The target is an RloB-like protein from Pseudomonas.

Target sequence: MKKPIRRTNNTILIAVEGYTEEAFLRHLKQIYCGRDSFVSMTVKNAKGKGPDGIVAAIKSATRTGDYNLIGAVFDGDVPISVEVERWLKTNRVATFVSTPSIEATLLAVKACKPGRTTKECKDLLTATLSGDATDESFYGKHFPEAVIERGRMSASCLNDLIIFITRKS

Starting binder: MLSIKELIEKMPEAMESGTREAADEFFKLAEENGYSSFDYYVDEDNSLYLGAKDKDGKVVAKEKLEQ

Co-folded model of the target and the binder:
Amino acid sequence: MKKPIRRTNNTILIAVEGYTEEAFLRHLKQIYCGRDSFVSMTVKNAKGKGPDGIVAAIKSATRTGDYNLIGAVFDGDVPISVEVERWLKTNRVATFVSTPSIEATLLAVKACKPGRTTKECKDLLTATLSGDATDESFYGKHFPEAVIERGRMSASCLNDLIIFITRKS
Amino acid sequence: MLSIKELIEKMPEAMESGTREAADEFFKLAEENGYSSFDYYVDEDNSLYLGAKDKDGKVVAKEKLEQ
Repeated sequence: MKKPIRRTNNTILIAVEGYTEEAFLRHLKQIYCGRDSFVSMTVKNAKGKGPDGIVAAIKSATRTGDYNLIGAVFDGDVPISVEVERWLKTNRVATFVSTPSIEATLLAVKACKPGRTTKECKDLLTATLSGDATDESFYGKHFPEAVIERGRMSASCLNDLIIFITRKS
Repeated sequence: MLSIKELIEKMPEAMESGTREAADEFFKLAEENGYSSFDYYVDEDNSLYLGAKDKDGKVVAKEKLEQ
């Protein structure tokens, strides 16, 4: 006996470049995609293999699951080929770019002056905030909801990402 | 219509509560004044700026935050 199942959940896939992004996205999931949100978010880590790795992660995830919305988080210091750009557009993948990298976005959220390069931003983040940015507990400590809500006002990639994962349907 | 400087002066009041409601109210006010997004960035003079973009992603205003 099979009855119709009404689906009210918004199923979202976010592919990210590496472990820092994964930890941050899992923290955002905790804040914005809780049991009362009707949003189911899955985070897939490309494990540092760049834009081609993000495409591969999306392909792998969509082979075994259905998603209403697909997004990808990129570092702005890594160029994206025309082929990858076309694939992302064709497959309706929303893109969220941190320039030069996610560490700059994290510094901006804390109202700290970011560096000009990825290396500078990583060094500054390590010098400024205690703990391991690849560990989700780092974000519970330094980026509680109030800090995120304040910081998104001046970090447009983060603001856009939060809007994307909190869509109401 | 508020300038970017006047809008920045309202940011601390909106941010003090640290809630989604306060952020939404701020962005509604910004939108009414033609600003769709804001970003901190460091320019070639190594100074921190707040840049404002319109709906097309064009930087239409900026305010230097340090001397």

Nothing here comes from a measurement; every structure and every effect on binding is predicted.

## Variant 1: Asp39Glu

Versus the starting binder, Asp39Glu is predicted to bind worse. Asp39, on the binder's first strand, rests against target Ser156 and hydrogen bonds to both its backbone and side chain. Glutamate keeps the charge but is a carbon longer, and no reliable pose emerges, so charge alone seems insufficient. The starting binder remains the running best.

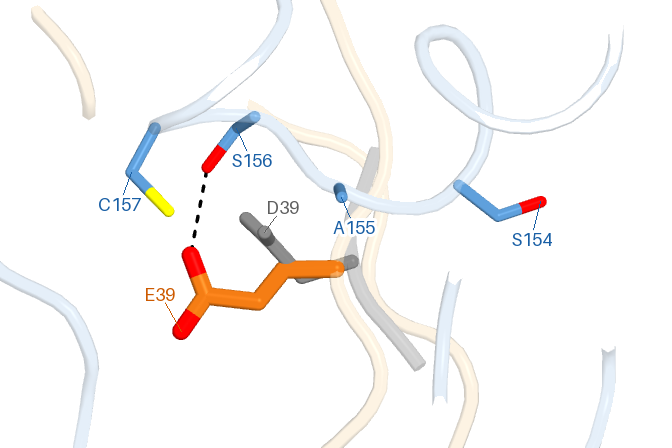
Asp39Glu, with the old side chain in gray, the new one in orange, and target Ser154, Ala155, Ser156 and Cys157 in blue. Each close-up shows one of several predicted models, with close polar atoms joined by dashes; some don't hold up in repeat predictions, and the text doesn't count them.

## Variant 2: Asp24Phe and Phe38Asp

Compared with the running best, the binder carrying Asp24Phe and Phe38Asp shows a large loss of predicted affinity. Asp24, on the second helix, has no stable target contact, while Phe38, on the first strand, grazes the target from Met153 to Ser156. The variant cannot be placed with confidence, and neither replacement can be blamed alone. Both are dropped.

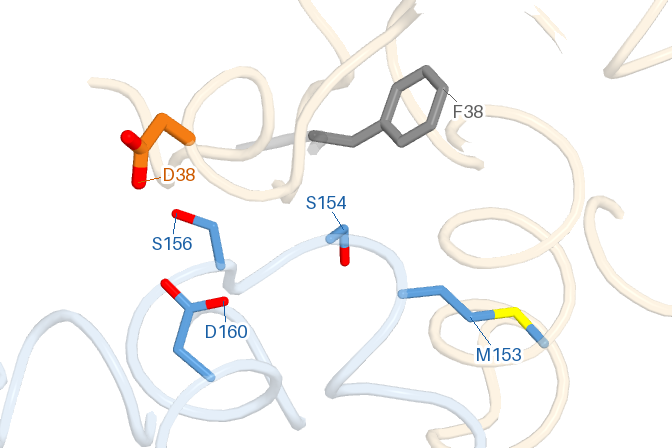
Phe38Asp, overlaid on the earlier pose, beside target Met153, Ser154, Ser156 and Asp160.

## Variant 3: Tyr40Asn

For Tyr40Asn, the predicted verdict is a gain. This first-strand position keeps its backbone-to-backbone hydrogen bond with target Ser154 but gives up packing against target Ala108 and Ser154. Elsewhere, the binder's Glu16 backbone now bonds to target Arg150, its Arg20 bonds to the backbone of target Ile31, and its Leu50 meets target Ser154. Binder Met15 stops packing against target Arg150, and binder Arg20 is no longer near the like charge of target Arg152.

Removing the bulky ring may let the whole binder settle more comfortably. Asn40 is carried forward.

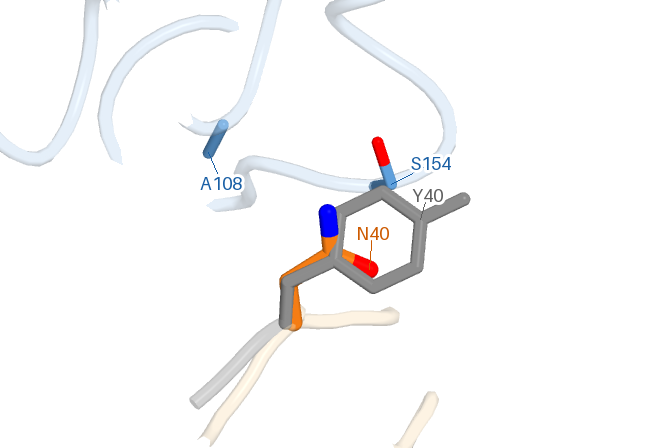
Tyr40Asn beside target Ala108 and Ser154.

## Variant 4: Phe38Lys

With the running best as the baseline, Phe38Lys sharply lowers predicted affinity. Binder Phe38 now shares a backbone hydrogen bond with target Ser156. Lysine could make that bond in principle, yet it gives no dependable pose, suggesting that the ring helps hold the strand in position. Phe38 stays.

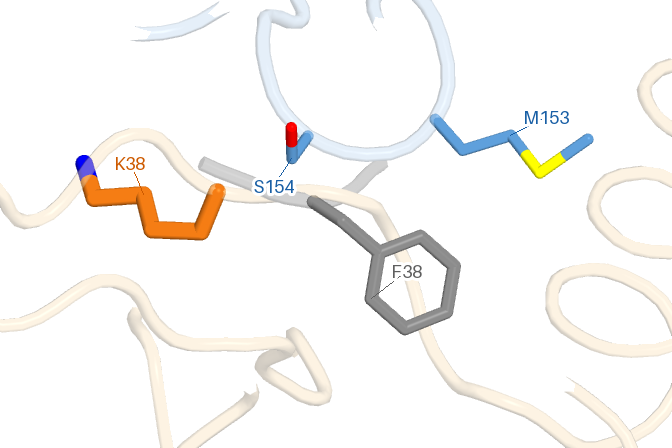
Phe38Lys, overlaid on the earlier pose, near target Met153 and Ser154.

## Variant 5: Gly18Arg

With Gly18Arg, modelled binding goes down steeply. Gly18 sits in a binder loop that skims target Glu145, Ala146, Glu149 and Arg150. With arginine, the binder adopts a different pose in which Arg18 only brushes target Ser156. Despite the nearby glutamates, the original site may lack room for a long side chain, or the loop may need glycine's flexibility. Gly18 stays.

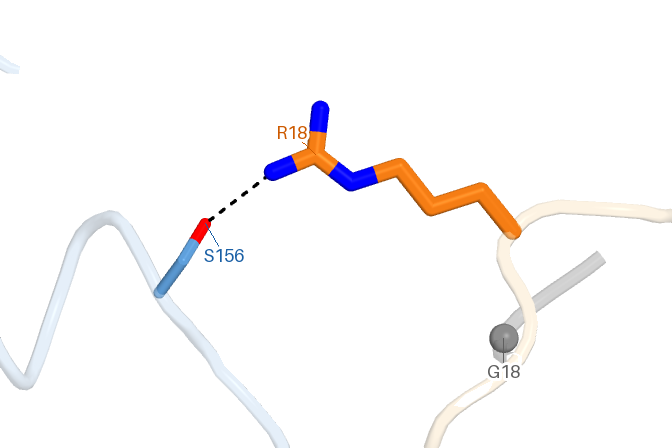
Gly18Arg near target Ser156, with the old binder overlaid on the new pose.

## Variant 6: Asp39Val

Versus the running best, Asp39Val is predicted to bind far worse. Valine's nonpolar side chain cannot reproduce aspartate's hydrogen bonds to target Ser156, which plausibly explains why no convincing pose is found. Asp39 stays.

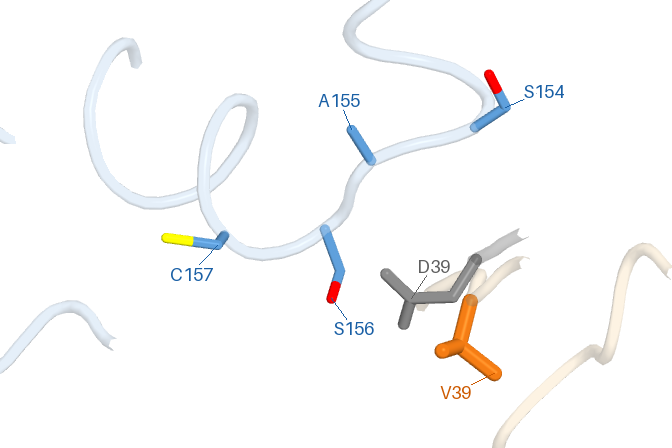
Asp39Val, overlaid on the earlier pose, beside target Ser154 through Cys157.

## Variant 7: Glu16Phe

Compared with the running best, the binder carrying Glu16Phe loses predicted affinity. Glu16, on the first helix, bonds through its backbone to target Arg150. Phe16 instead lies against target Met153 and Ser154 in a changed pose, so the new hydrophobic ring may draw the binder into a less favorable arrangement. The replacement is dropped.

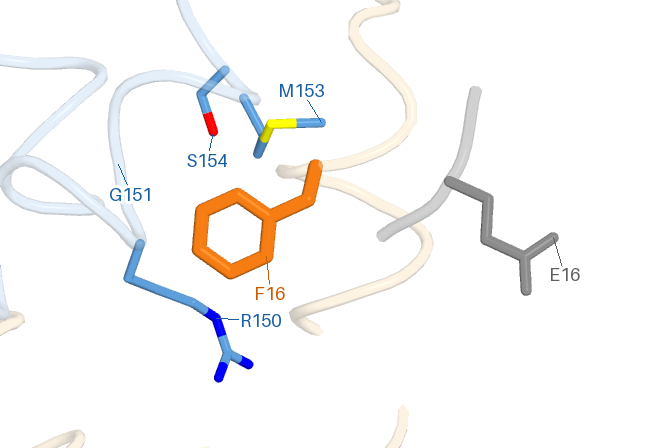
Glu16Phe near target Arg150, Gly151, Met153 and Ser154, with the old binder overlaid on the new pose.

## Variant 8: Val42Lys

For Val42Lys, the computed verdict is a heavy loss. Val42, on the binder's first strand, nestles against target Lys113 and Pro114, whereas lysine leaves the pose uncertain. A long, positive side chain probably suits this target loop poorly, since it already carries Lys113 and Arg116. Val42 stays.

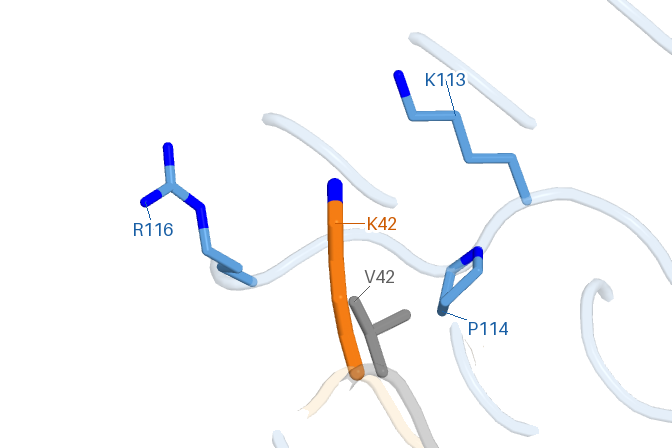
Val42Lys beside target Lys113, Pro114 and Arg116.

## Variant 9: Leu48Trp

Taking the running best as the baseline, Leu48Trp raises predicted affinity. From the binder's second strand, leucine reaches only target Lys113, while tryptophan covers target Ala111, Cys112, Lys113 and Pro114. Its broad indole ring likely gives this loop more surface to rest on.

Binder Asn40 also gains a hydrogen bond to the backbone of target Ser154, and binder Val42 and Gln67 pick up packing against target Arg116 and Lys113, respectively. Trp48 joins Asn40 in the running best.

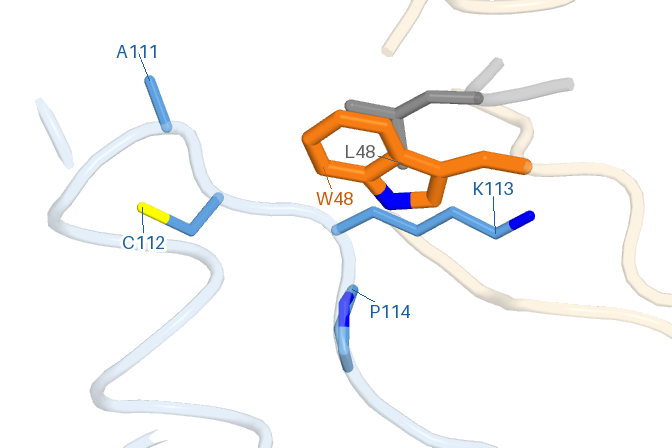
Leu48Trp beside target Ala111, Cys112, Lys113 and Pro114.

## Variant 10: Arg20Val and Trp48Glu

With Arg20Val and Trp48Glu together, predicted binding falls a long way. Arg20, on the binder's second helix, forms a salt bridge with target Glu145, bonds to the backbone of target Ile31, and leans on target Tyr32 and Glu149. Valine lacks that reach and charge, while glutamate at binder position 48 removes the ring covering the target loop. Either could explain the lack of a trustworthy pose, and neither is kept.

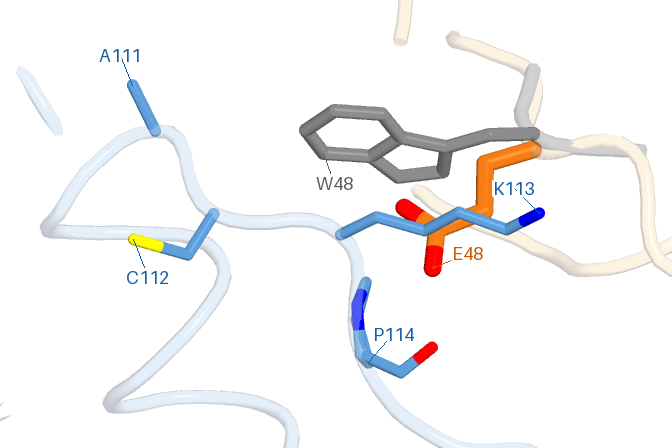
Trp48Glu, overlaid on the earlier pose, beside target Ala111 through Pro114.

## Variant 11: Phe38Tyr

Versus the running best, Phe38Tyr is expected to bind far worse. Only a hydroxyl is added, yet the pose, with its backbone bond to target Ser156, is no longer reliably recovered. The contacts do not explain this sensitivity, though together with the lysine result it hints that the site dislikes polar groups. Phe38 stays.

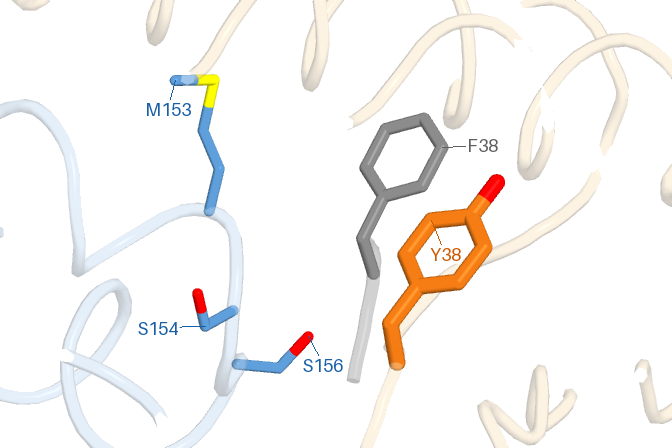
Phe38Tyr beside target Met153, Ser154 and Ser156.

## Variant 12: Asp39Glu

Compared with the running best, which now has Asn40 and Trp48, the binder carrying Asp39Glu shows a large loss of predicted affinity. This time glutamate hydrogen bonds to target Ser156 as aspartate does, but loses the close packing against it. The extra carbon apparently spoils the fit even when the bonds can form. Asp39 stays.

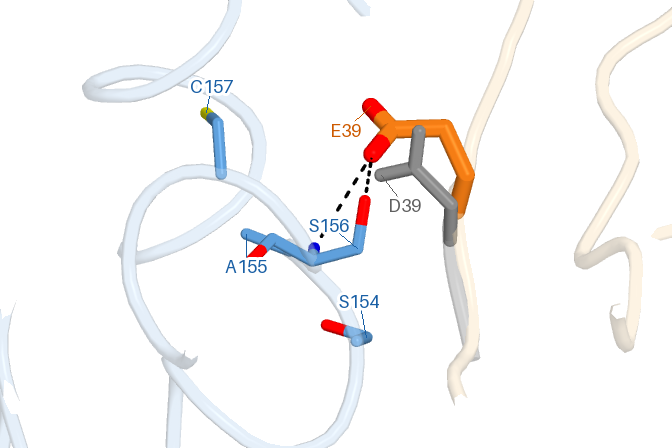
Asp39Glu beside target Ser154, Ala155, Ser156 and Cys157.

## Variant 13: Asn40Val and Asn46Gly

For Asn40Val with Asn46Gly, the predicted verdict is a gain. Binder Val40 keeps the backbone pairing with target Ser154 and trades asparagine's side-chain hydrogen bond for packing against target Ala108, Pro114 and Ser154. On the second strand, Gly46 keeps a backbone bond to target Lys113 but loses the side-chain bond to it and the contact with target Arg116. Binder Leu50 and Gln67 also lose their packing against the target.

A compact, strand-favoring valine may fill this spot well, but its effect cannot be separated from glycine's. Both are carried forward.

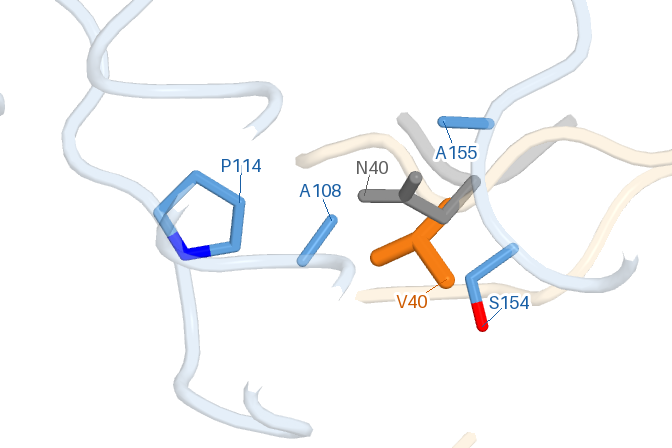
Asn40Val beside target Ala108, Pro114, Ser154 and Ala155.

## Variant 14: Asp39Ser

With the running best as the baseline, Asp39Ser greatly lowers computed affinity. Serine can hydrogen bond, but it is shorter and uncharged, and the binder finds no well-defined pose. Alongside glutamate and valine, this suggests that target Ser156 needs a carboxylate at just aspartate's reach. Asp39 stays.

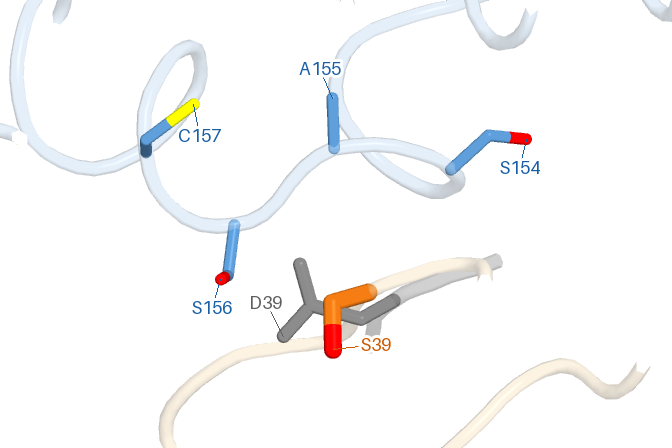
Asp39Ser beside target Ser154 through Cys157.

## Variant 15: Met15Asn

With Met15Asn, predicted binding stays roughly where it is. Both side chains, on the binder's first helix, make only glancing contact with target Arg150 and Met153, so there is probably little to lose in the swap. The running best keeps Met15.

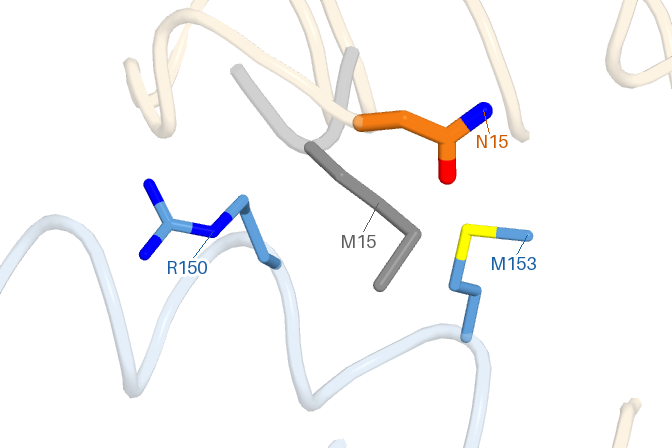
Met15Asn near target Arg150 and Met153.

## Variant 16: Phe27Gly

Versus the running best, Phe27Gly is predicted to bind far worse. Phe27, on the binder's second helix, presses against target Arg152, Met153 and Asn159, while glycine makes no lasting contact. Packing against target Ser154 also shifts from binder Val40 to Leu50. Deleting the ring likely leaves a gap, and glycine may weaken the helix too. Phe27 stays.

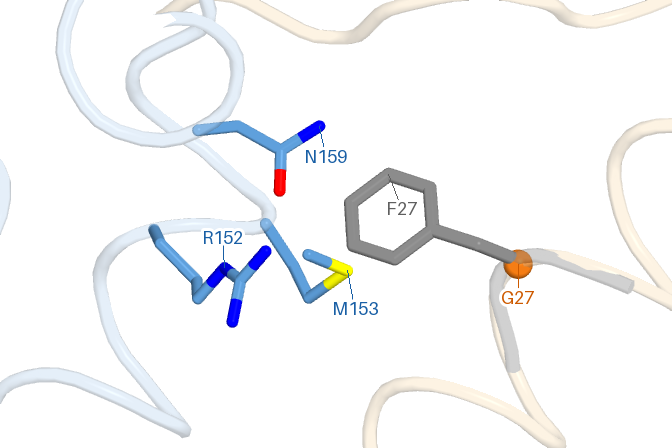
Phe27Gly beside target Arg152, Met153 and Asn159.

## Variant 17: Phe27Asp

Compared with the running best, the binder carrying Phe27Asp shows a severe loss of modelled affinity. Aspartate could conceivably pair with target Arg152, but no credible pose results. As with glycine, the likely problem is losing a large nonpolar surface against target Met153 and its neighbors. The replacement is dropped.

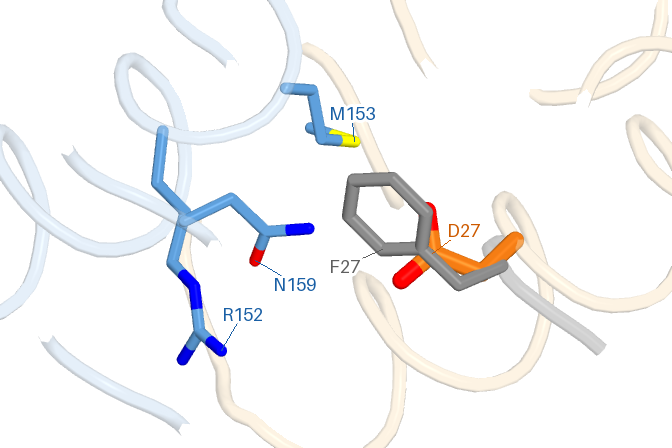
Phe27Asp beside target Arg152, Met153 and Asn159.

## Variant 18: Val42Ser and Trp48Ile

For Val42Ser with Trp48Ile, the predicted verdict is a loss. Binder Ser42 still touches target Lys113, but trades packing against target Pro114 and Arg116 for hydrogen bonds. Binder Ile48 reaches only target Lys113. Binder Val40 also loses contact with target Ala108, and binder Gly46 loses its bond to target Lys113. The new polar contacts seem not to repay the lost packing, though neither replacement is tested alone. Both are dropped.

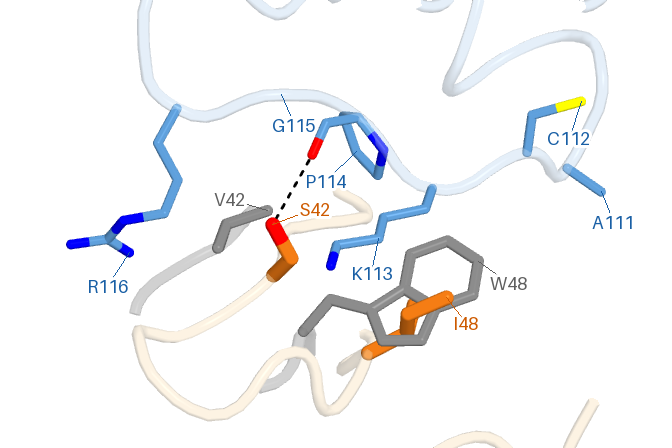
Val42Ser and Trp48Ile beside target Ala111 through Arg116.

## What this target wants

The overall best is variant 13, which differs from the start by Tyr40Val, Asn46Gly and Leu48Trp. It is predicted to bind far better than the starting binder, with a confidently modelled interface.

Final binder: MLSIKELIEKMPEAMESGTREAADEFFKLAEENGYSSFDVYVDEDGSWYLGAKDKDGKVVAKEKLEQ

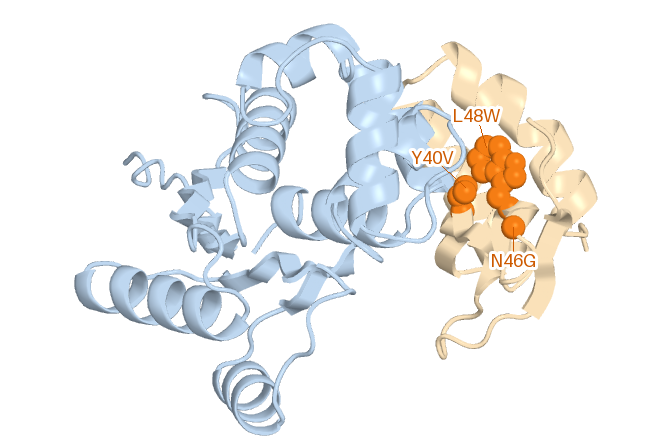
The final complex, with the target in pale blue, the binder in pale orange, and side chains that differ from the start as orange spheres.

The predictions favor a binder strand whose backbone, at positions 38 and 40, pairs with target Ser156 and Ser154. They prefer phenylalanine at 38 and aspartate at 39, even over close relatives such as tyrosine and glutamate. At 40 they favor something smaller than tyrosine, with valine doing best when accompanied by Gly46.

Against the target loop from Ala111 to Arg116, they favor broad, largely nonpolar packing from binder Trp48 and Val42. On the helical side, binder Phe27 supplies a large ring against target Met153, which binder Ala14 and Phe26 also contact. Binder Arg20 supplies a salt bridge to target Glu145, although its contribution is never isolated.

Binder position 15 tolerates asparagine, but the predictions argue against lysine at 38 or 42, arginine in place of Gly18, phenylalanine at 16, and a tiny or acidic residue at 27.